The target was a bacterial restriction endonuclease type IV Mrr domain-containing protein.

Target sequence: MLKAIEEKLGLRFVEGAKLPGIEVRPDGIDPEKQVVVEAYAHIGKLKGAQNHKVKADLLKLAYIEKKLGVGWRKIMCFGSSEAAAFLQGKSWAAEAARVFSIEVHVEPLSSEQSQSVKAAQKRQRMVNEA

Starting minibinder sequence: SEEEAKRERAKIQRMFAEGSRLEAEALRLLLEYKKTGDERAPRQIERVLMKHAKLIREAFKREAALQ

Co-folded model of the target and the binder:
Amino acid sequence: MLKAIEEKLGLRFVEGAKLPGIEVRPDGIDPEKQVVVEAYAHIGKLKGAQNHKVKADLLKLAYIEKKLGVGWRKIMCFGSSEAAAFLQGKSWAAEAARVFSIEVHVEPLSSEQSQSVKAAQKRQRMVNEA
Amino acid sequence: SEEEAKRERAKIQRMFAEGSRLEAEALRLLLEYKKTGDERAPRQIERVLMKHAKLIREAFKREAALQ
Repeated sequence: MLKAIEEKLGLRFVEGAKLPGIEVRPDGIDPEKQVVVEAYAHIGKLKGAQNHKVKADLLKLAYIEKKLGVGWRKIMCFGSSEAAAFLQGKSWAAEAARVFSIEVHVEPLSSEQSQSVKAAQKRQRMVNEA
Repeated sequence: SEEEAKRERAKIQRMFAEGSRLEAEALRLLLEYKKTGDERAPRQIERVLMKHAKLIREAFKREAALQ
């Protein structure tokens, strides 16, 4: 997913990059273009516990921007439009994304990637259903 | 045993409920920081976010182990 985002948006994520004075670490950082990205490959609507992961990523991005300054782009990228809808509606998380200027992007997974993610979600759903 | 699994599921539910509380607290602090610029806020926000991340990670781990 991160490589597809790099190609589509013209970014170069630096592996192992850290942000000075910040202990939380986003999935992707392009320091030259000042972009931070959190990625979530879930397919389908978010349910129960998955909301907590998205909210954590969202709040992390909001915190990072306040520490780094106003020039940074903050991106939440999803593997499906159904998952992204969680941040595009009327929920407090969607309102927070708008307040903190967090961009919502969808980078669709390939058929093979989608099948792999769906299989993992089935295994996880059998164990993690909340 | 069934009783042990039931107790574990209840504990996991309480962990996710605490996760929701921490999310609301972090959002409140971030909104206040956006409005006021109070330089004491960043350390508090980071502590809440790190506590939340540990809690949610552990809750998912316990769910995975429960089967």

All structures and outcomes described here were predicted by computation and remain unverified by experiment.

## Mutant 1: I45L

Ile45, on helix 2 of the starting binder, packed against target Tyr63. I45L was predicted to impair binding, so the starting sequence remained the working design. The mutant could not be placed reliably on the target, leaving no contacts to explain the cost of so conservative an edit.

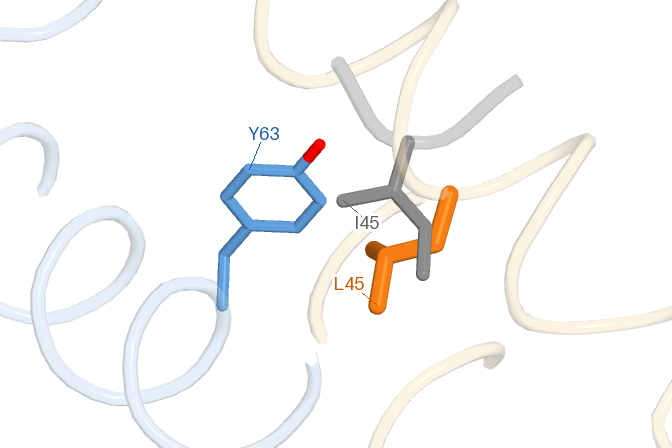
I45L beside target Tyr63, with the old side chain in gray, the new one in orange and the target in blue. Here and below, any dashes link polar atoms that lie close in one sampled model; only those that persist from model to model count as bonds in the text.

## Mutant 2: F60E

F60E replaced a helix 2 phenylalanine that lay against target Ala49 and Lys53. Predicted binding was improved, and this mutant became the working design. Glu60 kept the Ala49 contact and formed a salt bridge with Lys53, whose positive charge probably suited a carboxylate better than an aromatic ring. Packing also shifted elsewhere, with binder Leu27 gaining a contact to target Leu59 and binder Ala26 losing one.

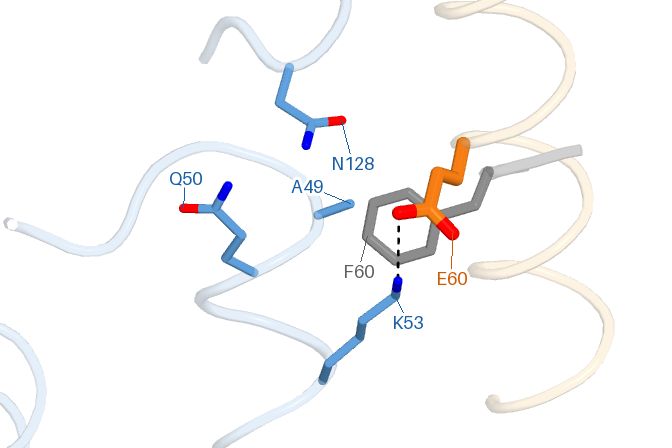
F60E with target Ala49, Gln50 and Lys53.

## Mutant 3: E23K

Binder Glu23, on helix 1, hydrogen-bonded to target His52, formed a salt bridge with Lys55 and touched Leu59 and Trp92. The charge reversal E23K was predicted to destabilize the complex severely. No dependable binding mode emerged, plausibly because lysine removed a hydrogen-bond acceptor and brought a positive charge next to Lys55.

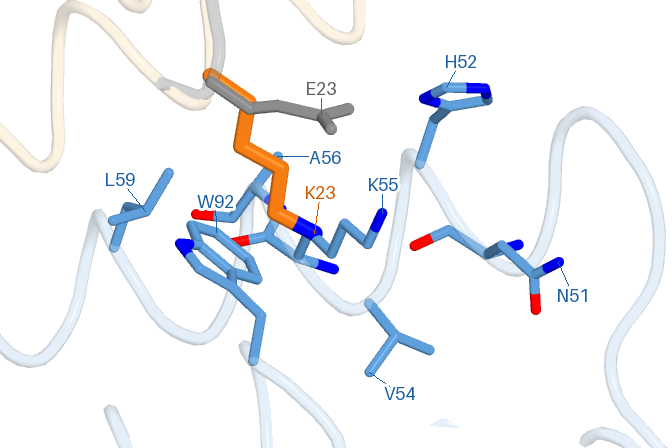
E23K superimposed on the working design's pose, near target His52, Lys55, Leu59 and Trp92.

## Mutant 4: L27K

L27K altered a helix 1 leucine that contacted target Leu59, Trp92 and Phe100. Predicted binding was greatly reduced. The binder's position became uncertain, and the likely cause was the cost of burying a charge among hydrophobic side chains.

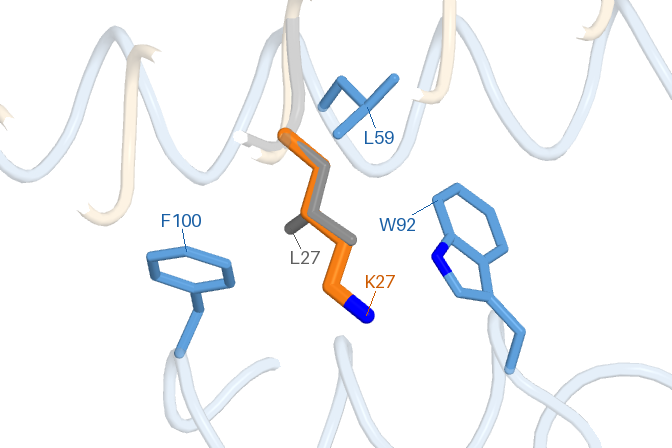
L27K overlaid on the working design's pose, with target Leu59, Trp92 and Phe100.

## Mutant 5: F16I

Phe16, on binder helix 1, rested on target Gly48, Ala49 and His52. F16I was predicted to impair binding. Although the mutant had no well-defined placement, a shorter, β-branched side chain may have covered this surface less effectively than the flat ring.

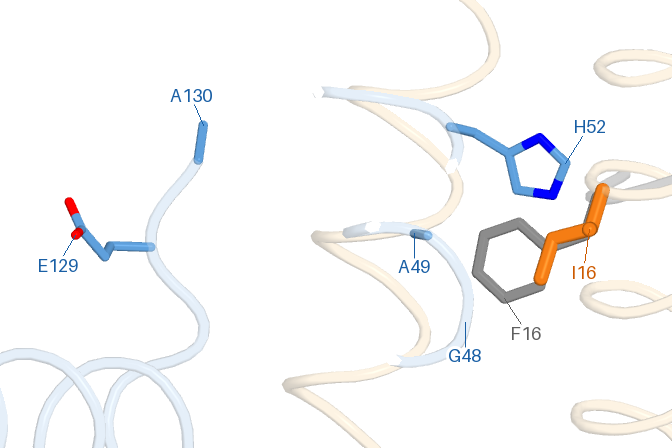
F16I with target Gly48, Ala49 and His52.

## Mutant 6: E23Y

E23Y put an aromatic residue in place of the binder glutamate that engaged target His52 and Lys55. The edit was predicted to impair binding strongly. The complex was too uncertain for new contacts to be assigned, but a bulky, neutral phenol was presumably a poor substitute for a carboxylate beside these residues.

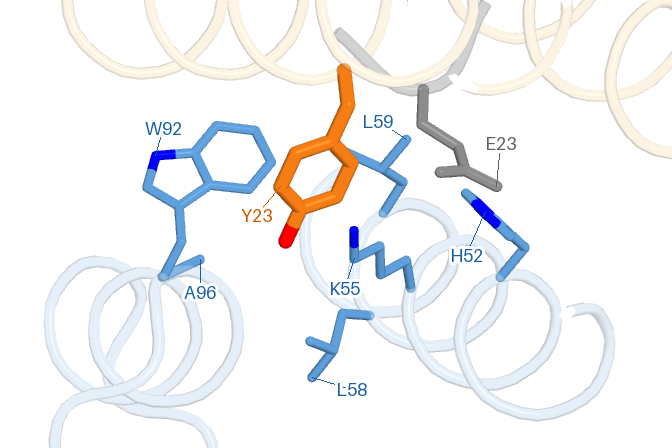
E23Y among target His52, Lys55, Leu59 and Trp92.

## Mutant 7: P42A

Pro42, early in binder helix 2, touched target Tyr63. P42A was predicted to stabilize the complex and joined F60E in the working design. Ala42 still touched Tyr63, binder Tyr33 now reached the same ring, and binder Glu39 formed a salt bridge with target Lys67. Some packing was lost, including that of binder Leu31 on target Phe100. Alanine, being small and helix-favoring, may have let this end of the binder settle more comfortably.

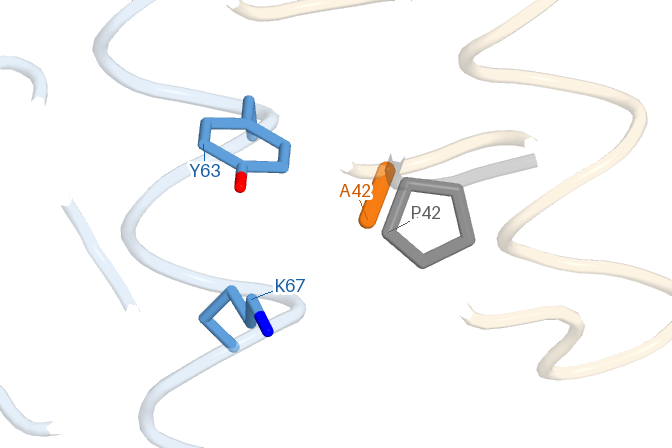
P42A with target Tyr63 and Lys67.

## Mutant 8: L30W

L30W enlarged a helix 1 side chain seated among target Ala62, Tyr63 and Phe100. Predicted binding fell sharply. No reliable arrangement of the two proteins was obtained, suggesting that the indole was too large for the space leucine had filled.

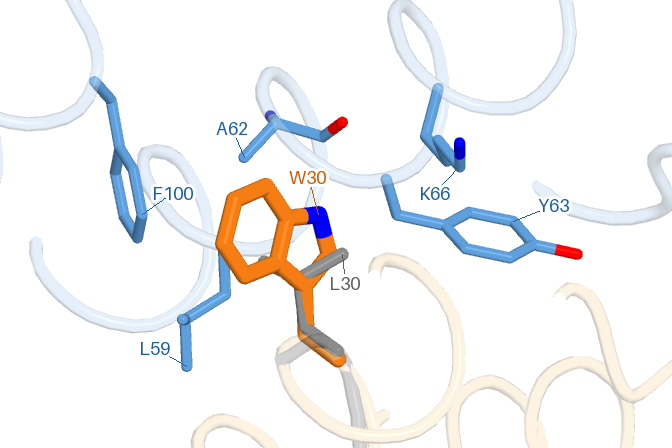
L30W with target Leu59, Ala62, Tyr63 and Phe100.

## Mutant 9: I45V

I45V shortened binder Ile45, which leaned on target Tyr63. The edit was predicted to destabilize the complex. Val45 still met Tyr63, but binder Tyr33 and Ala42 no longer did. Looser packing around that ring may have outweighed gains elsewhere, such as binder Leu49 against target Leu59.

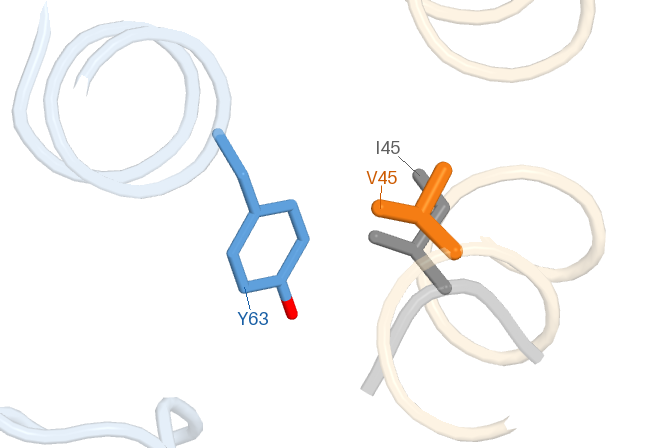
I45V next to target Tyr63.

## Mutant 10: E23Y

In the working design carrying P42A/F60E, binder Glu23 hydrogen-bonded to target His52 and lay against Lys55. With E23Y in this background, predicted binding was greatly reduced. Tyr23 packed against target Lys55, Leu59 and Trp92 but lost the bond to His52. Added nonpolar contact apparently could not make up for that polar interaction.

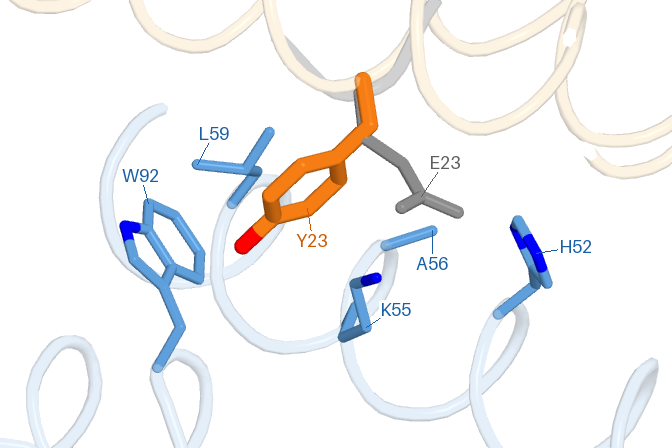
E23Y with target His52, Lys55, Ala56, Leu59 and Trp92.

## Mutant 11: S20D

Ser20, on binder helix 1, only grazed target His52. S20D was predicted to impair binding. Asp20 nevertheless formed a salt bridge with target Lys55, while farther away binder Ala42 lost contact with target Tyr63. The new ion pair may not have repaid the cost of fitting a larger, charged side chain near binder Glu23, though the contacts did not settle this.

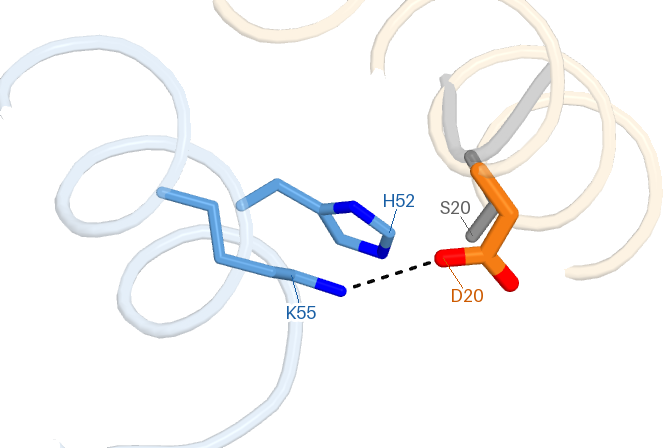
S20D with target His52 and Lys55.

## Mutant 12: A42Q

A42Q introduced a longer, polar side chain where binder Ala42 met target Tyr63. It was predicted to destabilize the complex markedly. Gln42 touched both Tyr63 and Lys67 of the target, while binder Tyr33 lost its contacts with both, and binder Leu27 parted from target Leu59. Glutamine probably crowded out a useful neighbor.

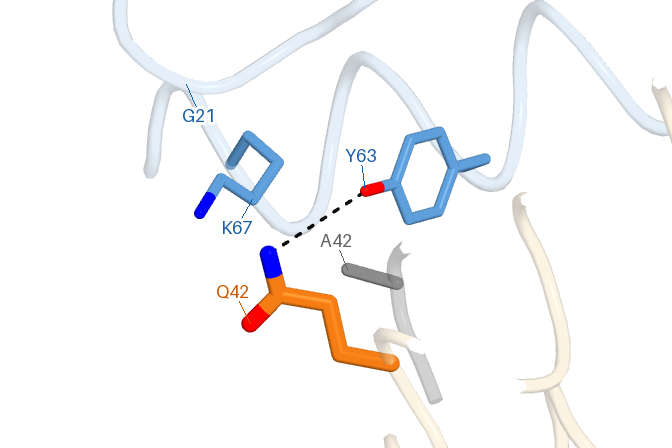
A42Q with target Gly21, Tyr63 and Lys67.

## Mutant 13: K61Q

K61Q neutralized a helix 2 lysine that had only marginal contact with target Asn128. Predicted binding was essentially unchanged, and the edit was not retained. Gln61 made no persistent contact with the target, consistent with a position that contributed little to the interface.

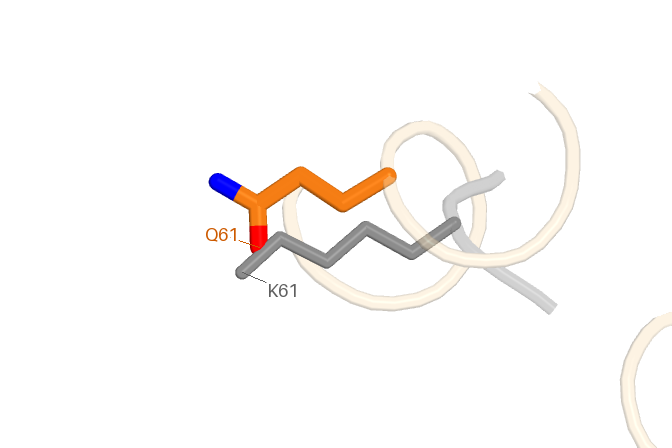
K61Q, with no target residue near enough to be shown.

## Mutant 14: E23Q

E23Q removed the charge but kept the approximate shape of binder Glu23, which contacted target His52 and Lys55. The edit was predicted to impair binding severely. The mutant's position on the target was unresolved. Together with the lysine and tyrosine mutants, this suggested that the site depended on the carboxylate itself.

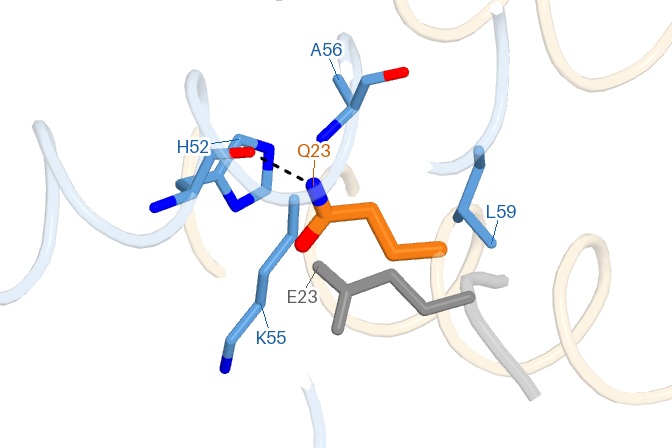
E23Q with target His52, Lys55 and Leu59.

## Mutant 15: F16N

F16N exchanged the binder ring covering target Gly48, Ala49 and His52 for a small amide. A large reduction in predicted binding followed. Asn16 merely brushed His52, and binder Tyr33 and Ala42 lost contact with target Tyr63. As with isoleucine, the likely problem was the loss of a broad aromatic face.

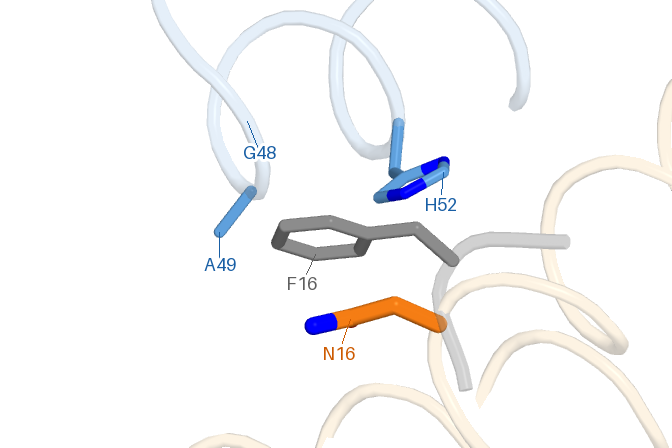
F16N with target Gly48, Ala49 and His52.

## Mutant 16: I45L

Binder Ile45 packed against target Tyr63 in the P42A/F60E working design. Here I45L was predicted to improve binding, and it was carried forward. Leu45 kept the Tyr63 contact, binder Leu49 reached target Val24, and binder His52 regained target Ala56, although binder Leu27 lost target Trp92. The same edit had reduced predicted binding in the starting design. Alanine at position 42, one helical turn away, may have helped accommodate leucine, but no mutant separated its influence from that of F60E.

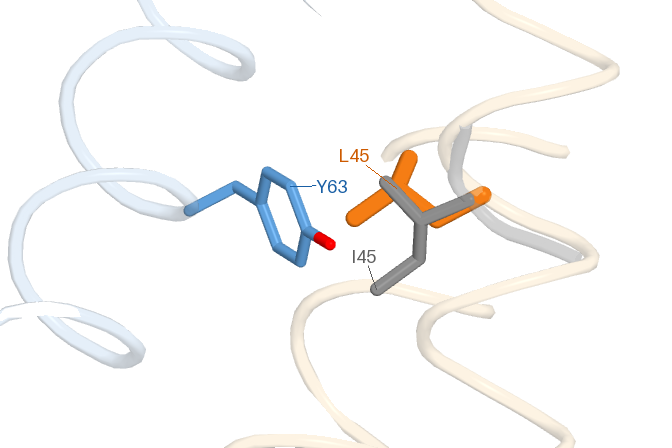
I45L beside target Tyr63.

## Mutant 17: S20F

S20F placed a large ring at binder Ser20, which lay just within reach of target His52. It was predicted to destabilize the complex greatly. No trustworthy bound geometry was obtained. Since aspartate had also been unfavorable, this position may have had little room for anything larger than serine.

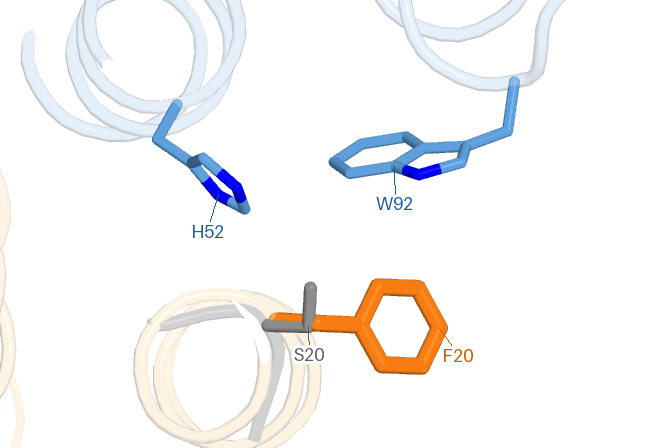
S20F superimposed on the working design's pose, near target His52 and Trp92.

## Final design and the target's preferences

The best design was mutant 16, carrying P42A/I45L/F60E. Its predicted binding was greatly improved over the starting design, and its interface was modelled with confidence.

Final sequence: SEEEAKRERAKIQRMFAEGSRLEAEALRLLLEYKKTGDERAARQLERVLMKHAKLIREAEKREAALQ

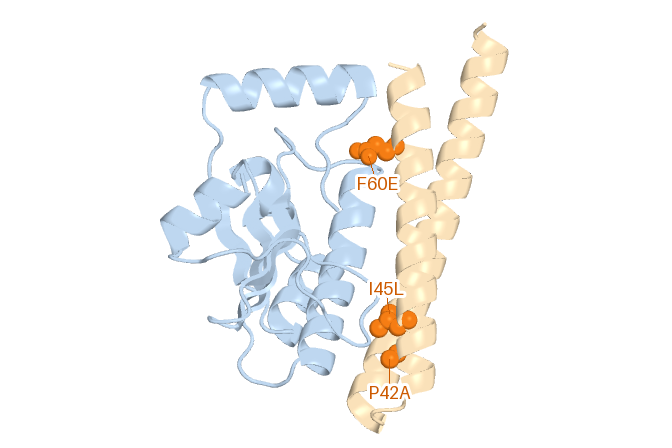
The final complex, with the target in pale blue, the binder in pale orange and the P42A/I45L/F60E side chains as orange spheres.

On binder helix 1, the predictions favored an aromatic Phe16 over target Gly48, Ala49 and His52, and an acidic Glu23 beside target His52 and Lys55. They also favored medium-sized hydrophobic residues, Leu27 and Leu30, on the target patch formed by Leu59, Ala62, Tyr63 and Phe100.

On helix 2, they favored a small Ala42 and, in the P42A/F60E background, Leu45, both against target Tyr63, along with an acidic Glu60 opposite target Lys53. The final model also had binder Tyr33 packed against target Tyr63, Lys66 and Lys67, binder Glu39 paired with Lys67, and binder Glu46 hydrogen-bonded to Tyr63 and the backbone of target Glu23. These last three binder positions were not varied.

The predictions disfavored replacing the ring at binder position 16 or the carboxylate at 23, placing a positive charge at 27, shortening 45 to valine, and adding bulk at 20, 30 or 42. A new salt bridge or extra packing at the edited residue did not by itself ensure better predicted binding, particularly when existing contacts with target His52 or Tyr63 were lost.